# Reshaping a nanobody against barrier-to-autointegration factor

The starting design is a nanobody modelled against barrier-to-autointegration factor, a small DNA-binding protein.

Target sequence: MSSTSQKHRDFVAEPMGEKPVGSLAGIGDVLGRKLEEKGFDKAYVVLGQFLVLRKDEELFREWLKETCGANAKQSRDCSGCLREWCDAFL

Starting nanobody: QVQLVESGGGLVQAGGSLRLSCAASGRTDGIFIMGWFRQAPGKEREFVAVVFLSSGITDYAHSVKGRFTISRDNAKNTVYLQMNSLKPEDTAVYYCAVFRGKPRVGVYQYWGQGTQVTVSS

Computed backbone of the complex, before any changes:
């Protein structure tokens, strides 16, 4: 079972605003830079893709792996972070 | 608010092609995704294709990859869906969608009224 990180708790505690993509759980400096290079510089842009995929976390994790090379843990952390944020604010 | 006007739907024989278009107007600053979804009777609405406006990156549902192509007009907030090799299972109401960034919420979704695509065998 994965545990909730402080990064995750911080992200879901408030509206995301213009926070950088690296604010998402599972997205560190390396993945964040790769996402930024492809125009996914803000967390809300990545949220946009999550919503495009209708919050289907399996599809989202595959997209994330293809787009920036996220591994299984990083992908799960990011998708769970986005799901929980959506549950709280959408 | 964003207004969306879809066009290009209709009746076509299997194997045929259609081109859908969707023009966004109104408050278009901050739109970062444009795309297409569809809903067949008695089914859930499903993702078809999207383009990220800043990067030009696209994504497609598995069921349409290789047959459908999404594109946009650089000078206009207009997105197109070129649908080739159409099959009866592509029959659905096709909805244009745009996603616009908002500082406090993150993302707002706007939907068109839909355009019917019917593919006869």
């Amino acid at each position: 079972m994965s545990s909730t990180s402080q990064k995750h708790r911080d992200f879901v505690a408030e509206p995301m605003g213009e926070k950088p993509v690296g604010s998402l759980a599972g997205i560190g400096d390396v993945l964040g830079r790769k996402l930024e290079e492809k125009g996914f510089d803000k967390a809300y842009v990545v949220l946009g893709q999550f919503l495009v995929l209708r919050k289907d976390e399996e599809l989202f994790r595959e997209w994330l792996k293809e787009t920036c090379g996220a591994n299984a843990k990083q992908s799960r952390d990011c998708s769970g972070c986005l799901r929980e944020w959506c549950d709280a604010f959408l | 608010q964003v207004q969306l006007v879809e066009s290009g739907g209709g009746l076509v024989q299997a194997g045929g092609s259609l081109r859908l278009s969707c023009a966004a107007s109104g408050r278009t600053d901050g739109i970062f995704i444009m795309g297409w979804f569809r809903q067949a009777p008695g089914k859930e609405r499903e993702f078809v294709a999207v383009v990220f406006l800043s990067s030009g990156i696209t994504d497609y549902a598995h069921s349409v990859k290789g047959r459908f192509t999404i594109s946009r007009d650089n000078a206009k907030n207009t997105v197109y869906l070129q649908m080739n090799s159409l099959k009866p299972e592509d029959t659905a109401v096709y909805y244009c969608a745009v996603f616009r960034g908002k500082p406090r919420v993150g993302v707002y979704q706007y939907w068109g009224q839909g355009t019917q695509v019917t593919v006869s065998s």

Numbering runs sequentially along each chain, with no antibody scheme. The nanobody sits over a helical stretch of the target. Its Phe32 and Ile33 in CDR1 meet target Gly48, while framework residues Phe37 and Phe47 cover target Val52. CDR2 reaches target Lys38, Phe40, Val45 and Gln49, and CDR3 lies along target Tyr44, Leu47 and Leu51.

Every substitution is in the nanobody, and each design is built on and compared with the best so far, called the reference. All structures and binding effects here are computed, and only experiments could confirm them.

## Phe32→Tyr

Q: Would you expect Phe32→Tyr to loosen the nanobody's hold on the target?

A: Yes, the predicted hold is far looser. Phe32 rests against target Tyr44, Val45 and Gly48, and with tyrosine no reliable pose emerges. This snug, largely nonpolar spot may have no room or partner for a hydroxyl.

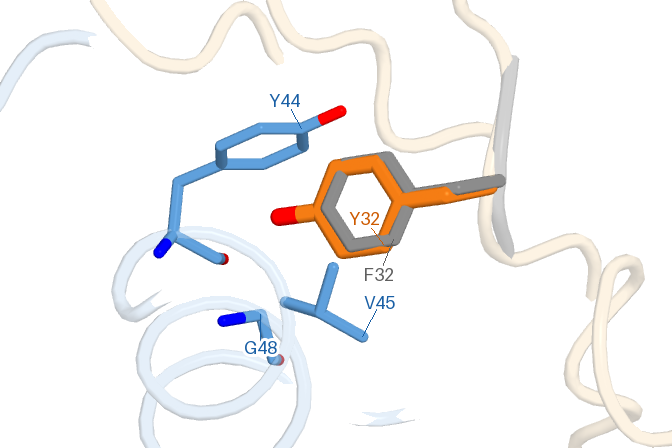
Phe32→Tyr laid onto the earlier pose near target Tyr44, Val45 and Gly48, with the old side chain gray, the new one orange and target residues blue. Here and below, any dashes link polar atoms that lie close in one sampled model; some don't hold up in repeat predictions, and the text doesn't count them.

## Asp59→Asn

Q: Consider Asp59→Asn. Does it raise, lower or preserve binding?

A: It lowers predicted binding. Both CDR2 side chains hydrogen-bond to target Gln49, so the contacts leave the drop unexplained. A charged carboxylate may be a better acceptor here than a neutral amide.

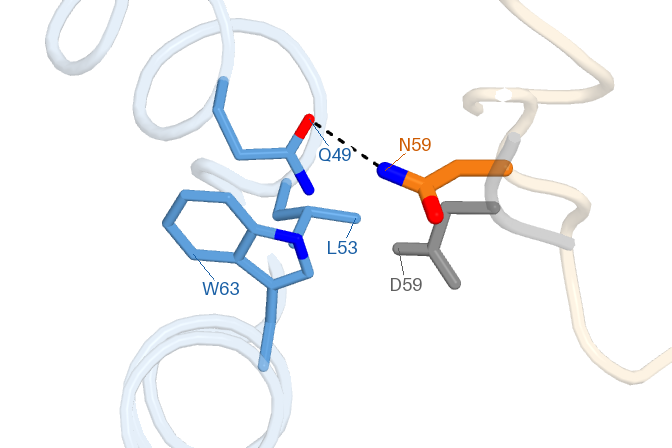
Asp59→Asn with target Gln49, Leu53 and Trp63.

## Phe52→Leu and Arg104→Trp

Q: Should I worry that Phe52→Leu with Arg104→Trp might wreck binding?

A: Yes, binding is predicted to worsen sharply. In the reference, Phe52 nestles against target Phe40, Val45 and Gln49, while Arg104 only grazes target Pro15. The variant cannot be placed with confidence. Losing the well-seated ring is a plausible cause, but the two effects cannot be separated.

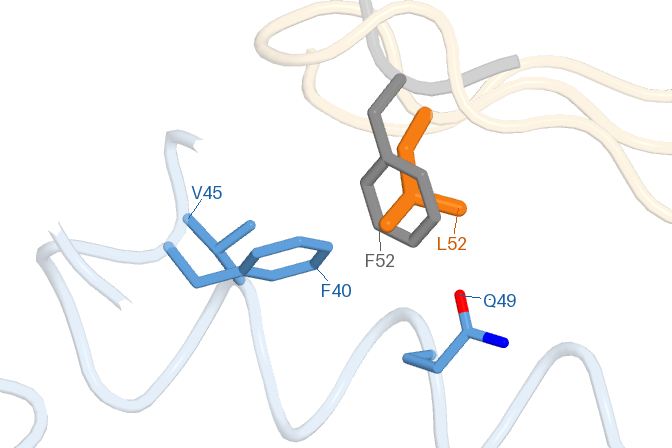
Phe52→Leu with target Phe40, Val45 and Gln49.

## Ile57→Thr

Q: Is the Ile57→Thr variant a stronger or weaker binder than the reference?

A: Stronger, by prediction. Isoleucine leans on target Lys38 and Phe40. Threonine keeps the Phe40 contact and hydrogen-bonds to the Lys38 backbone, so its mix of methyl and hydroxyl seems to suit this partly polar edge. This design becomes the reference.

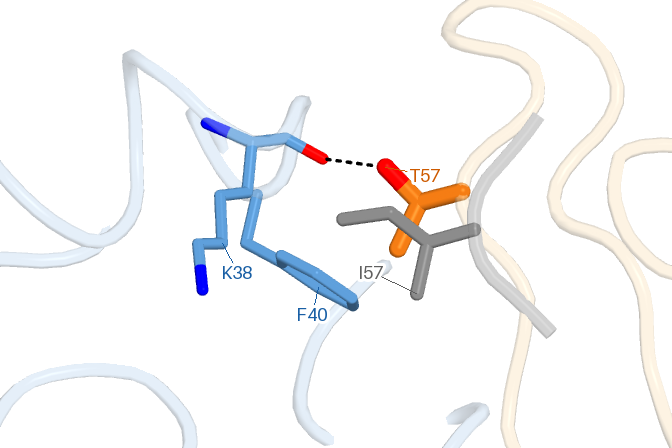
Ile57→Thr with target Lys38 and Phe40.

## Ser55→Gly

Q: Would you expect Ser55→Gly to loosen the hold?

A: No, it tightens the modelled hold and is carried forward. Serine and glycine both just brush target Lys38 and Gly39, so no new contact explains the gain. Glycine may let CDR2 turn more comfortably.

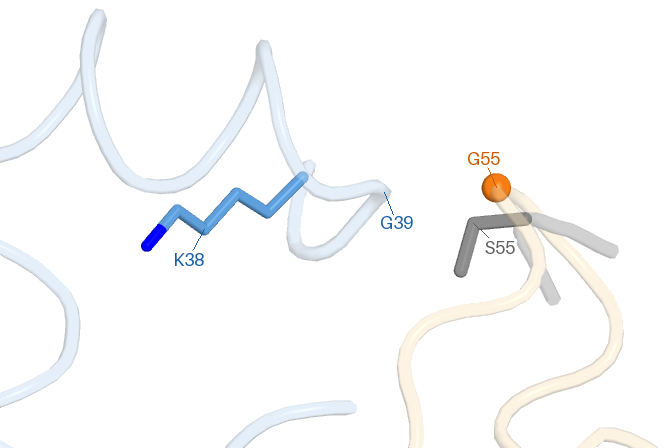
Ser55→Gly with target Lys38 and Gly39.

## Gln109→Leu

Q: Consider Gln109→Leu. Does binding rise, fall or hold steady?

A: Predicted binding falls steeply. Gln109 in CDR3 lightly touches target Leu51, and leucine makes no lasting contact with the target. So small a change at the interface hardly accounts for so large a loss.

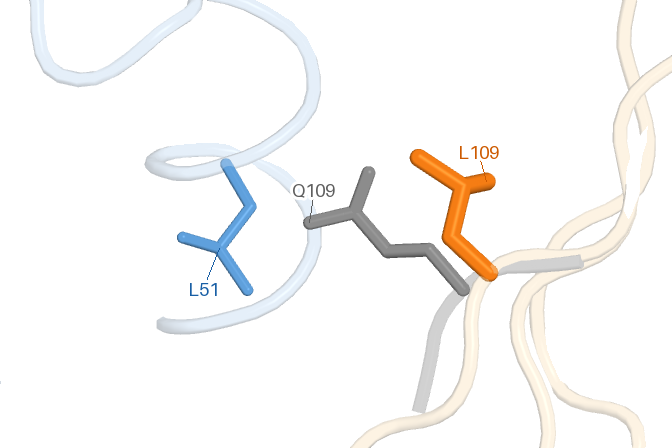
Gln109→Leu with target Leu51.

## Gln109→Tyr

Q: I'm worried Gln109→Tyr might wreck binding. Should I be?

A: Yes, binding is expected to be much worse. Where glutamine skims target Leu51, tyrosine leaves the whole pose uncertain. With both replacements faring badly, Gln109 may help support the shape of CDR3.

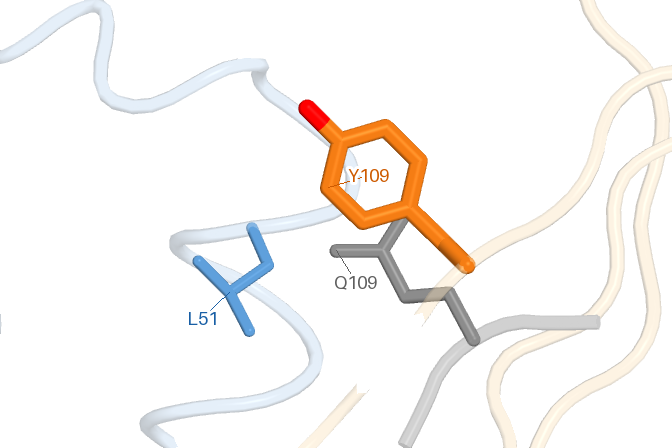
Gln109→Tyr with target Leu51.

## Ser54→Lys and Gly101→Pro

Q: Is the variant with Ser54→Lys and Gly101→Pro stronger or weaker than the reference?

A: It is predicted to be stronger. Ser54 hardly reaches target Lys38 and Gly39, whereas lysine lies against Gly39 and forms a salt bridge with target Asp41. Proline turns a glancing contact with target Tyr44 into real packing and may stiffen CDR3.

Nearby, the nanobody's Phe99 gains target Gly48, both Phe99 and Val107 lose target Leu51, and Thr57 loses its hydrogen bond. Either substitution could drive the net gain, and both join the reference.

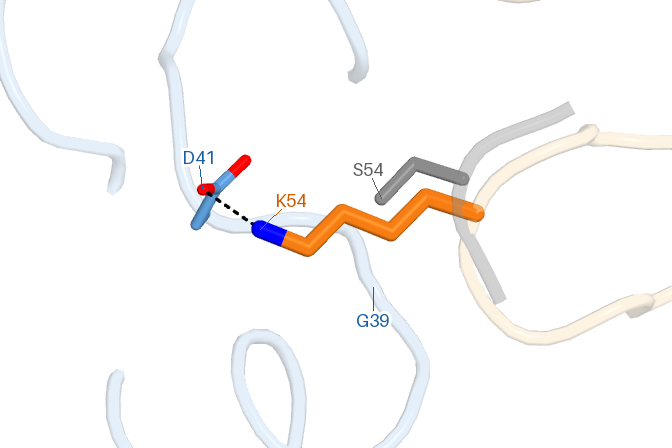
Ser54→Lys with target Gly39 and Asp41.

## Phe52→Met

Q: Would you expect Phe52→Met to loosen the hold?

A: Yes, the computed hold loosens greatly. The ring's contacts with target Phe40, Val45 and Gln49 give way to an unresolved pose. Methionine is hydrophobic too, so this lone substitution suggests that the site needs a flat, rigid ring.

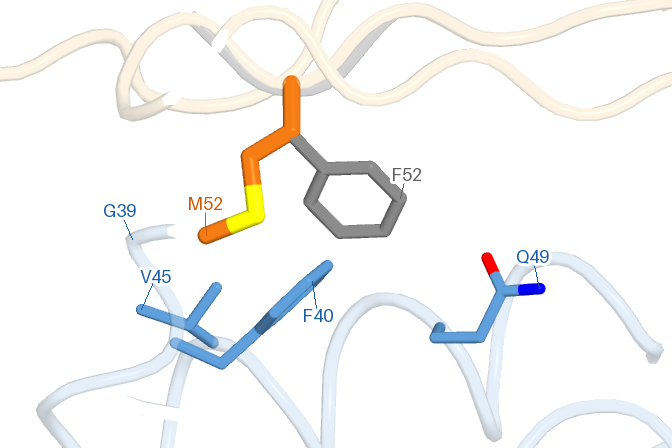
Phe52→Met laid onto the earlier pose near target Phe40, Val45 and Gln49.

## Arg104→Glu

Q: Consider Arg104→Glu. Does it raise, lower or preserve binding?

A: It roughly preserves predicted binding, and the reference keeps arginine. Arg104 brushes target Pro15, Met16 and Gly17, and glutamate still brushes Pro15 and Gly17. Charge appears to matter little at this fringe of the interface.

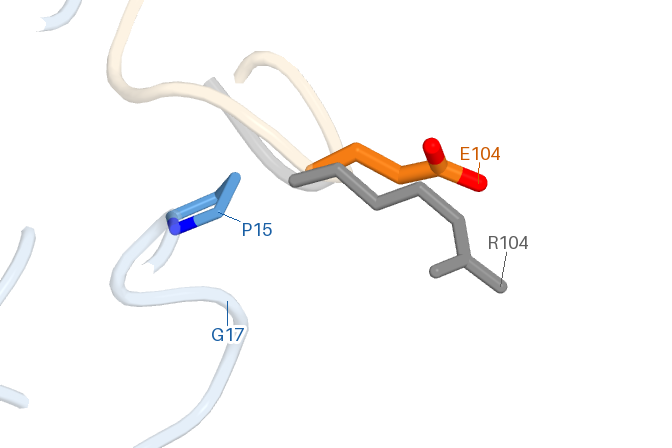
Arg104→Glu with target Pro15 and Gly17.

## Lys54→Tyr and Asp59→Gln

Q: Could Lys54→Tyr with Asp59→Gln wreck binding?

A: Yes, a large loss is predicted. Tyrosine settles against target Gly39 and Val45 but gives up the salt bridge to target Asp41. Glutamine trades the hydrogen bond to target Gln49 for faint contact with Gln49 and Trp63. The backbone hydrogen bond between nanobody Arg45 and target Arg54 also goes. The lost polar links probably outweigh the added packing, though neither substitution can be blamed alone.

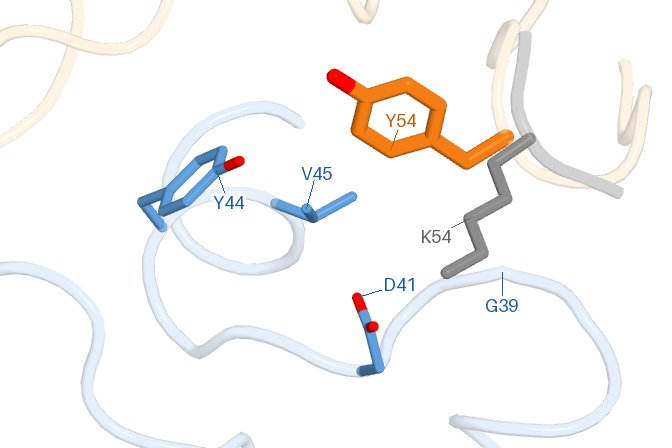
Lys54→Tyr with target Gly39, Asp41 and Val45.

## Gly55→Asp

Q: Is the Gly55→Asp variant stronger or weaker than the reference?

A: Weaker, according to the prediction. Glycine scarcely meets target Lys38, while aspartate presses against Lys38 and Gly39 and hydrogen-bonds to the Gly39 backbone. The nanobody's Thr57 even recovers its hydrogen bond. These added contacts cannot explain a loss, but glycine outdoing both serine and aspartate suggests that the loop prefers no side chain here.

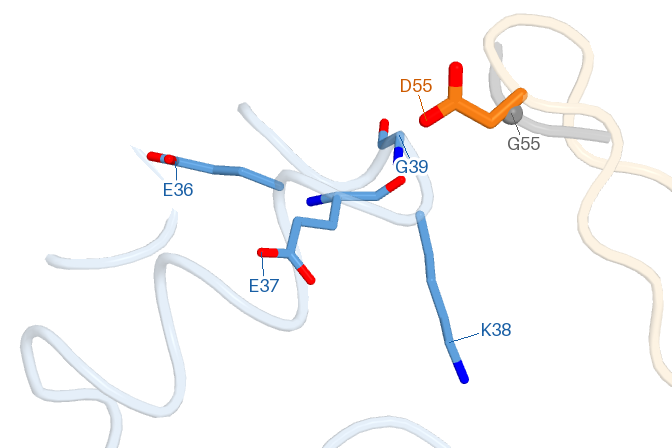
Gly55→Asp with target Glu36, Glu37, Lys38 and Gly39.

## Phe52→Tyr, Lys102→Asp and Tyr108→Glu

Q: Would you expect Phe52→Tyr, Lys102→Asp and Tyr108→Glu together to loosen the hold?

A: No, the predicted hold tightens, and all three enter the reference. Tyr52 keeps the ring against target Phe40, Val45 and Gln49 and adds a hydrogen bond to Gln49. CDR3 positions 102 and 108 have no persistent target contact before or after.

Elsewhere in the nanobody, Thr57 bonds to the target's Lys38 backbone again, Val105 gains target Leu90, Val107 gains target Leu47, and Ile33 loses target Val52. The new hydroxyl is an appealing explanation, but the acidic substitutions could also contribute through charge or loop shape.

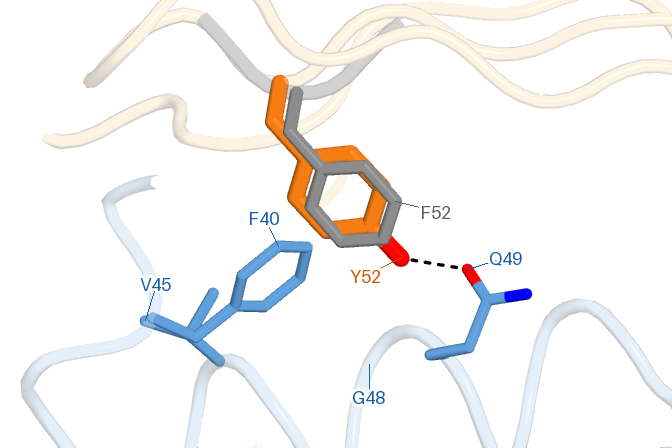
Phe52→Tyr with target Phe40, Val45, Gly48 and Gln49.

## Tyr52→Met and Phe99→Tyr

Q: Consider Tyr52→Met with Phe99→Tyr. Does binding rise, fall or stay level?

A: It falls a long way in the model, and the pose shifts. Methionine contacts target Val45, Gly48, Gln49 and Val52, but loses target Phe40 and the Gln49 hydrogen bond. Phe99 sits on target Gly48 and Val52, whereas Tyr99 finds no stable contact.

The nanobody's Ile33 picks up target Leu51 and Val52, and its Phe47 reaches target Arg54. However, Phe32 leaves target Val45, Phe37 leaves target Val52, and nanobody Glu44 loses a salt bridge to target Arg54. Methionine has already fared poorly at position 52, so the cost of Tyr99 itself is unclear.

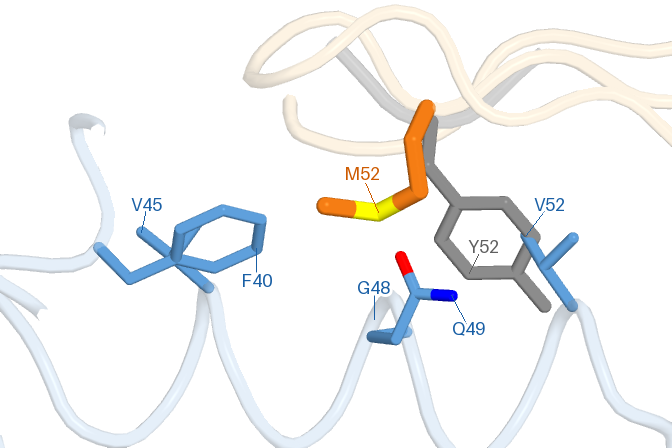
Tyr52→Met, with the old binder laid onto the new pose, near target Phe40, Val45, Gly48, Gln49 and Val52.

## Val107→Tyr

Q: Should I worry about what Val107→Tyr does to binding?

A: Yes, binding is predicted to drop sharply. Valine fits against target Leu47 and Leu51. Tyrosine keeps both and reaches target Leu90, but the nanobody's Val105 loses that same leucine. The larger ring may crowd CDR3 out of a better arrangement.

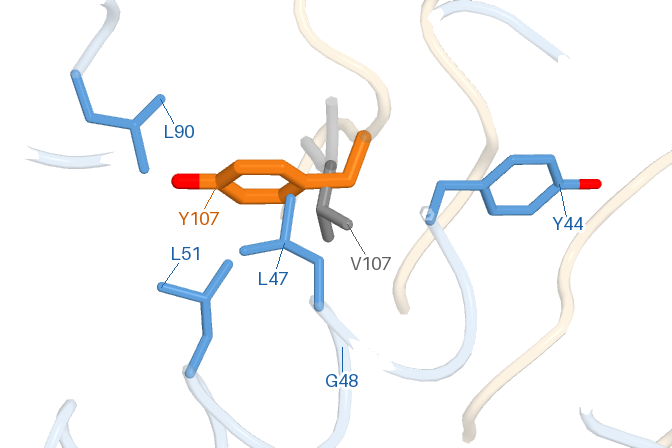
Val107→Tyr with target Leu47, Leu51 and Leu90.

## Tyr52→Glu and Gly106→Leu

Q: Is the variant with Tyr52→Glu and Gly106→Leu stronger or weaker than the reference?

A: It is predicted to be far weaker, with no trustworthy pose. Glutamate puts a charge where the ring met target Phe40, Val45 and Gln49. Leucine adds bulk where glycine passed lightly over target Tyr44, Leu47 and Trp85. Either could disturb the fit.

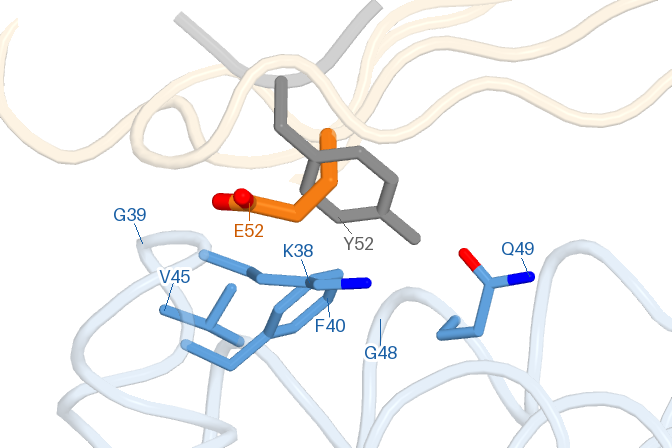
Tyr52→Glu with target Phe40, Val45 and Gln49.

## Phe32→Thr, Pro103→Phe and Arg104→Val

Q: Would you expect Phe32→Thr, Pro103→Phe and Arg104→Val together to loosen the hold?

A: Yes, the modelled hold is much looser, and no dependable pose is found. Threonine removes the ring that lay on target Tyr44, Val45 and Gly48. In the reference, Pro103 only skims target Pro15, and Arg104 skims target Pro15, Trp85 and Phe89. Losing Phe32 is a likely contributor, though replacing proline could also reshape CDR3.

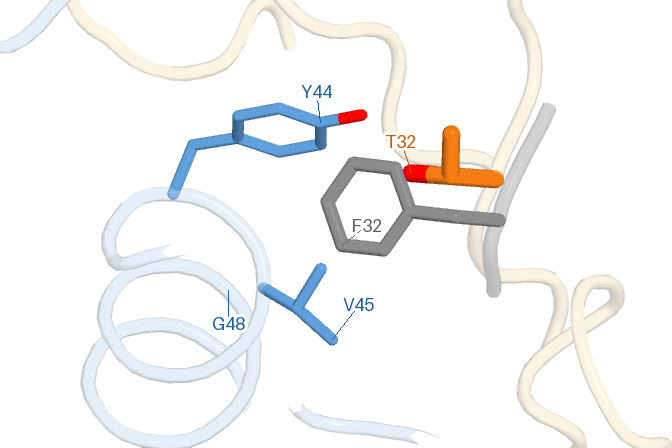
Phe32→Thr with target Tyr44, Val45 and Gly48.

## The final design

The best design carries Phe52→Tyr, Ser54→Lys, Ser55→Gly, Ile57→Thr, Gly101→Pro, Lys102→Asp and Tyr108→Glu. It is predicted to bind far better than the starting nanobody, with a confidently modelled interface.

Final nanobody: QVQLVESGGGLVQAGGSLRLSCAASGRTDGIFIMGWFRQAPGKEREFVAVVYLKGGTTDYAHSVKGRFTISRDNAKNTVYLQMNSLKPEDTAVYYCAVFRPDPRVGVEQYWGQGTQVTVSS

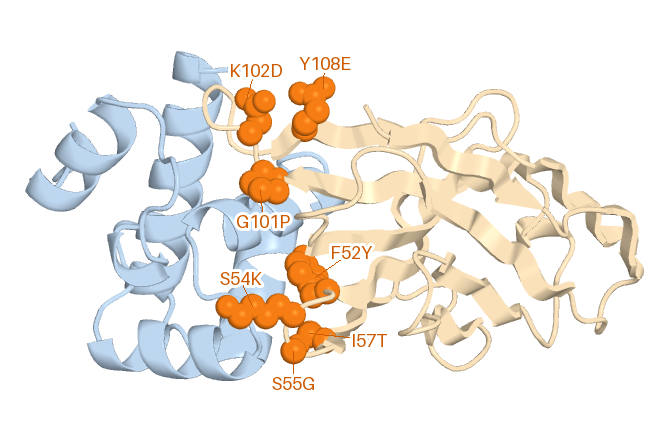
The final complex, with the target pale blue, the nanobody pale orange and side chains that differ from the start as orange spheres.

## What this target wants from a binder

The predictions favor hydrophobic cover over the target's helical face. Nanobody Phe32 lies on target Tyr44, Val45 and Gly48, while Phe37, Phe47, Val50 and Phe99 surround target Val52. Nanobody position 52 does best with an aromatic ring beside target Phe40 and Gln49, and position 107 with a compact side chain against target Leu47 and Leu51. Pro101 rounds out the packing on target Tyr44.

Around that core, the favored designs place polar partners: Thr57 for the target's Lys38 backbone, Asp59 and Tyr52 for target Gln49, Lys54 for target Asp41, and Glu44 and the Arg45 backbone for target Arg54. Lys54, Pro101 and Tyr52 each arrive with other substitutions, so their individual worth is uncertain.

In the nanobody, the predictions argue against adding a hydroxyl to Phe32, removing the ring at 52, neutralizing Asp59, enlarging Val107 or swapping Gln109 for a bulky hydrophobic residue. They favor glycine at 55 and tolerate either charge at 104. Extra contacts alone are a poor guide, since Asp55 and Tyr107 both touch more of the target and still lower predicted binding.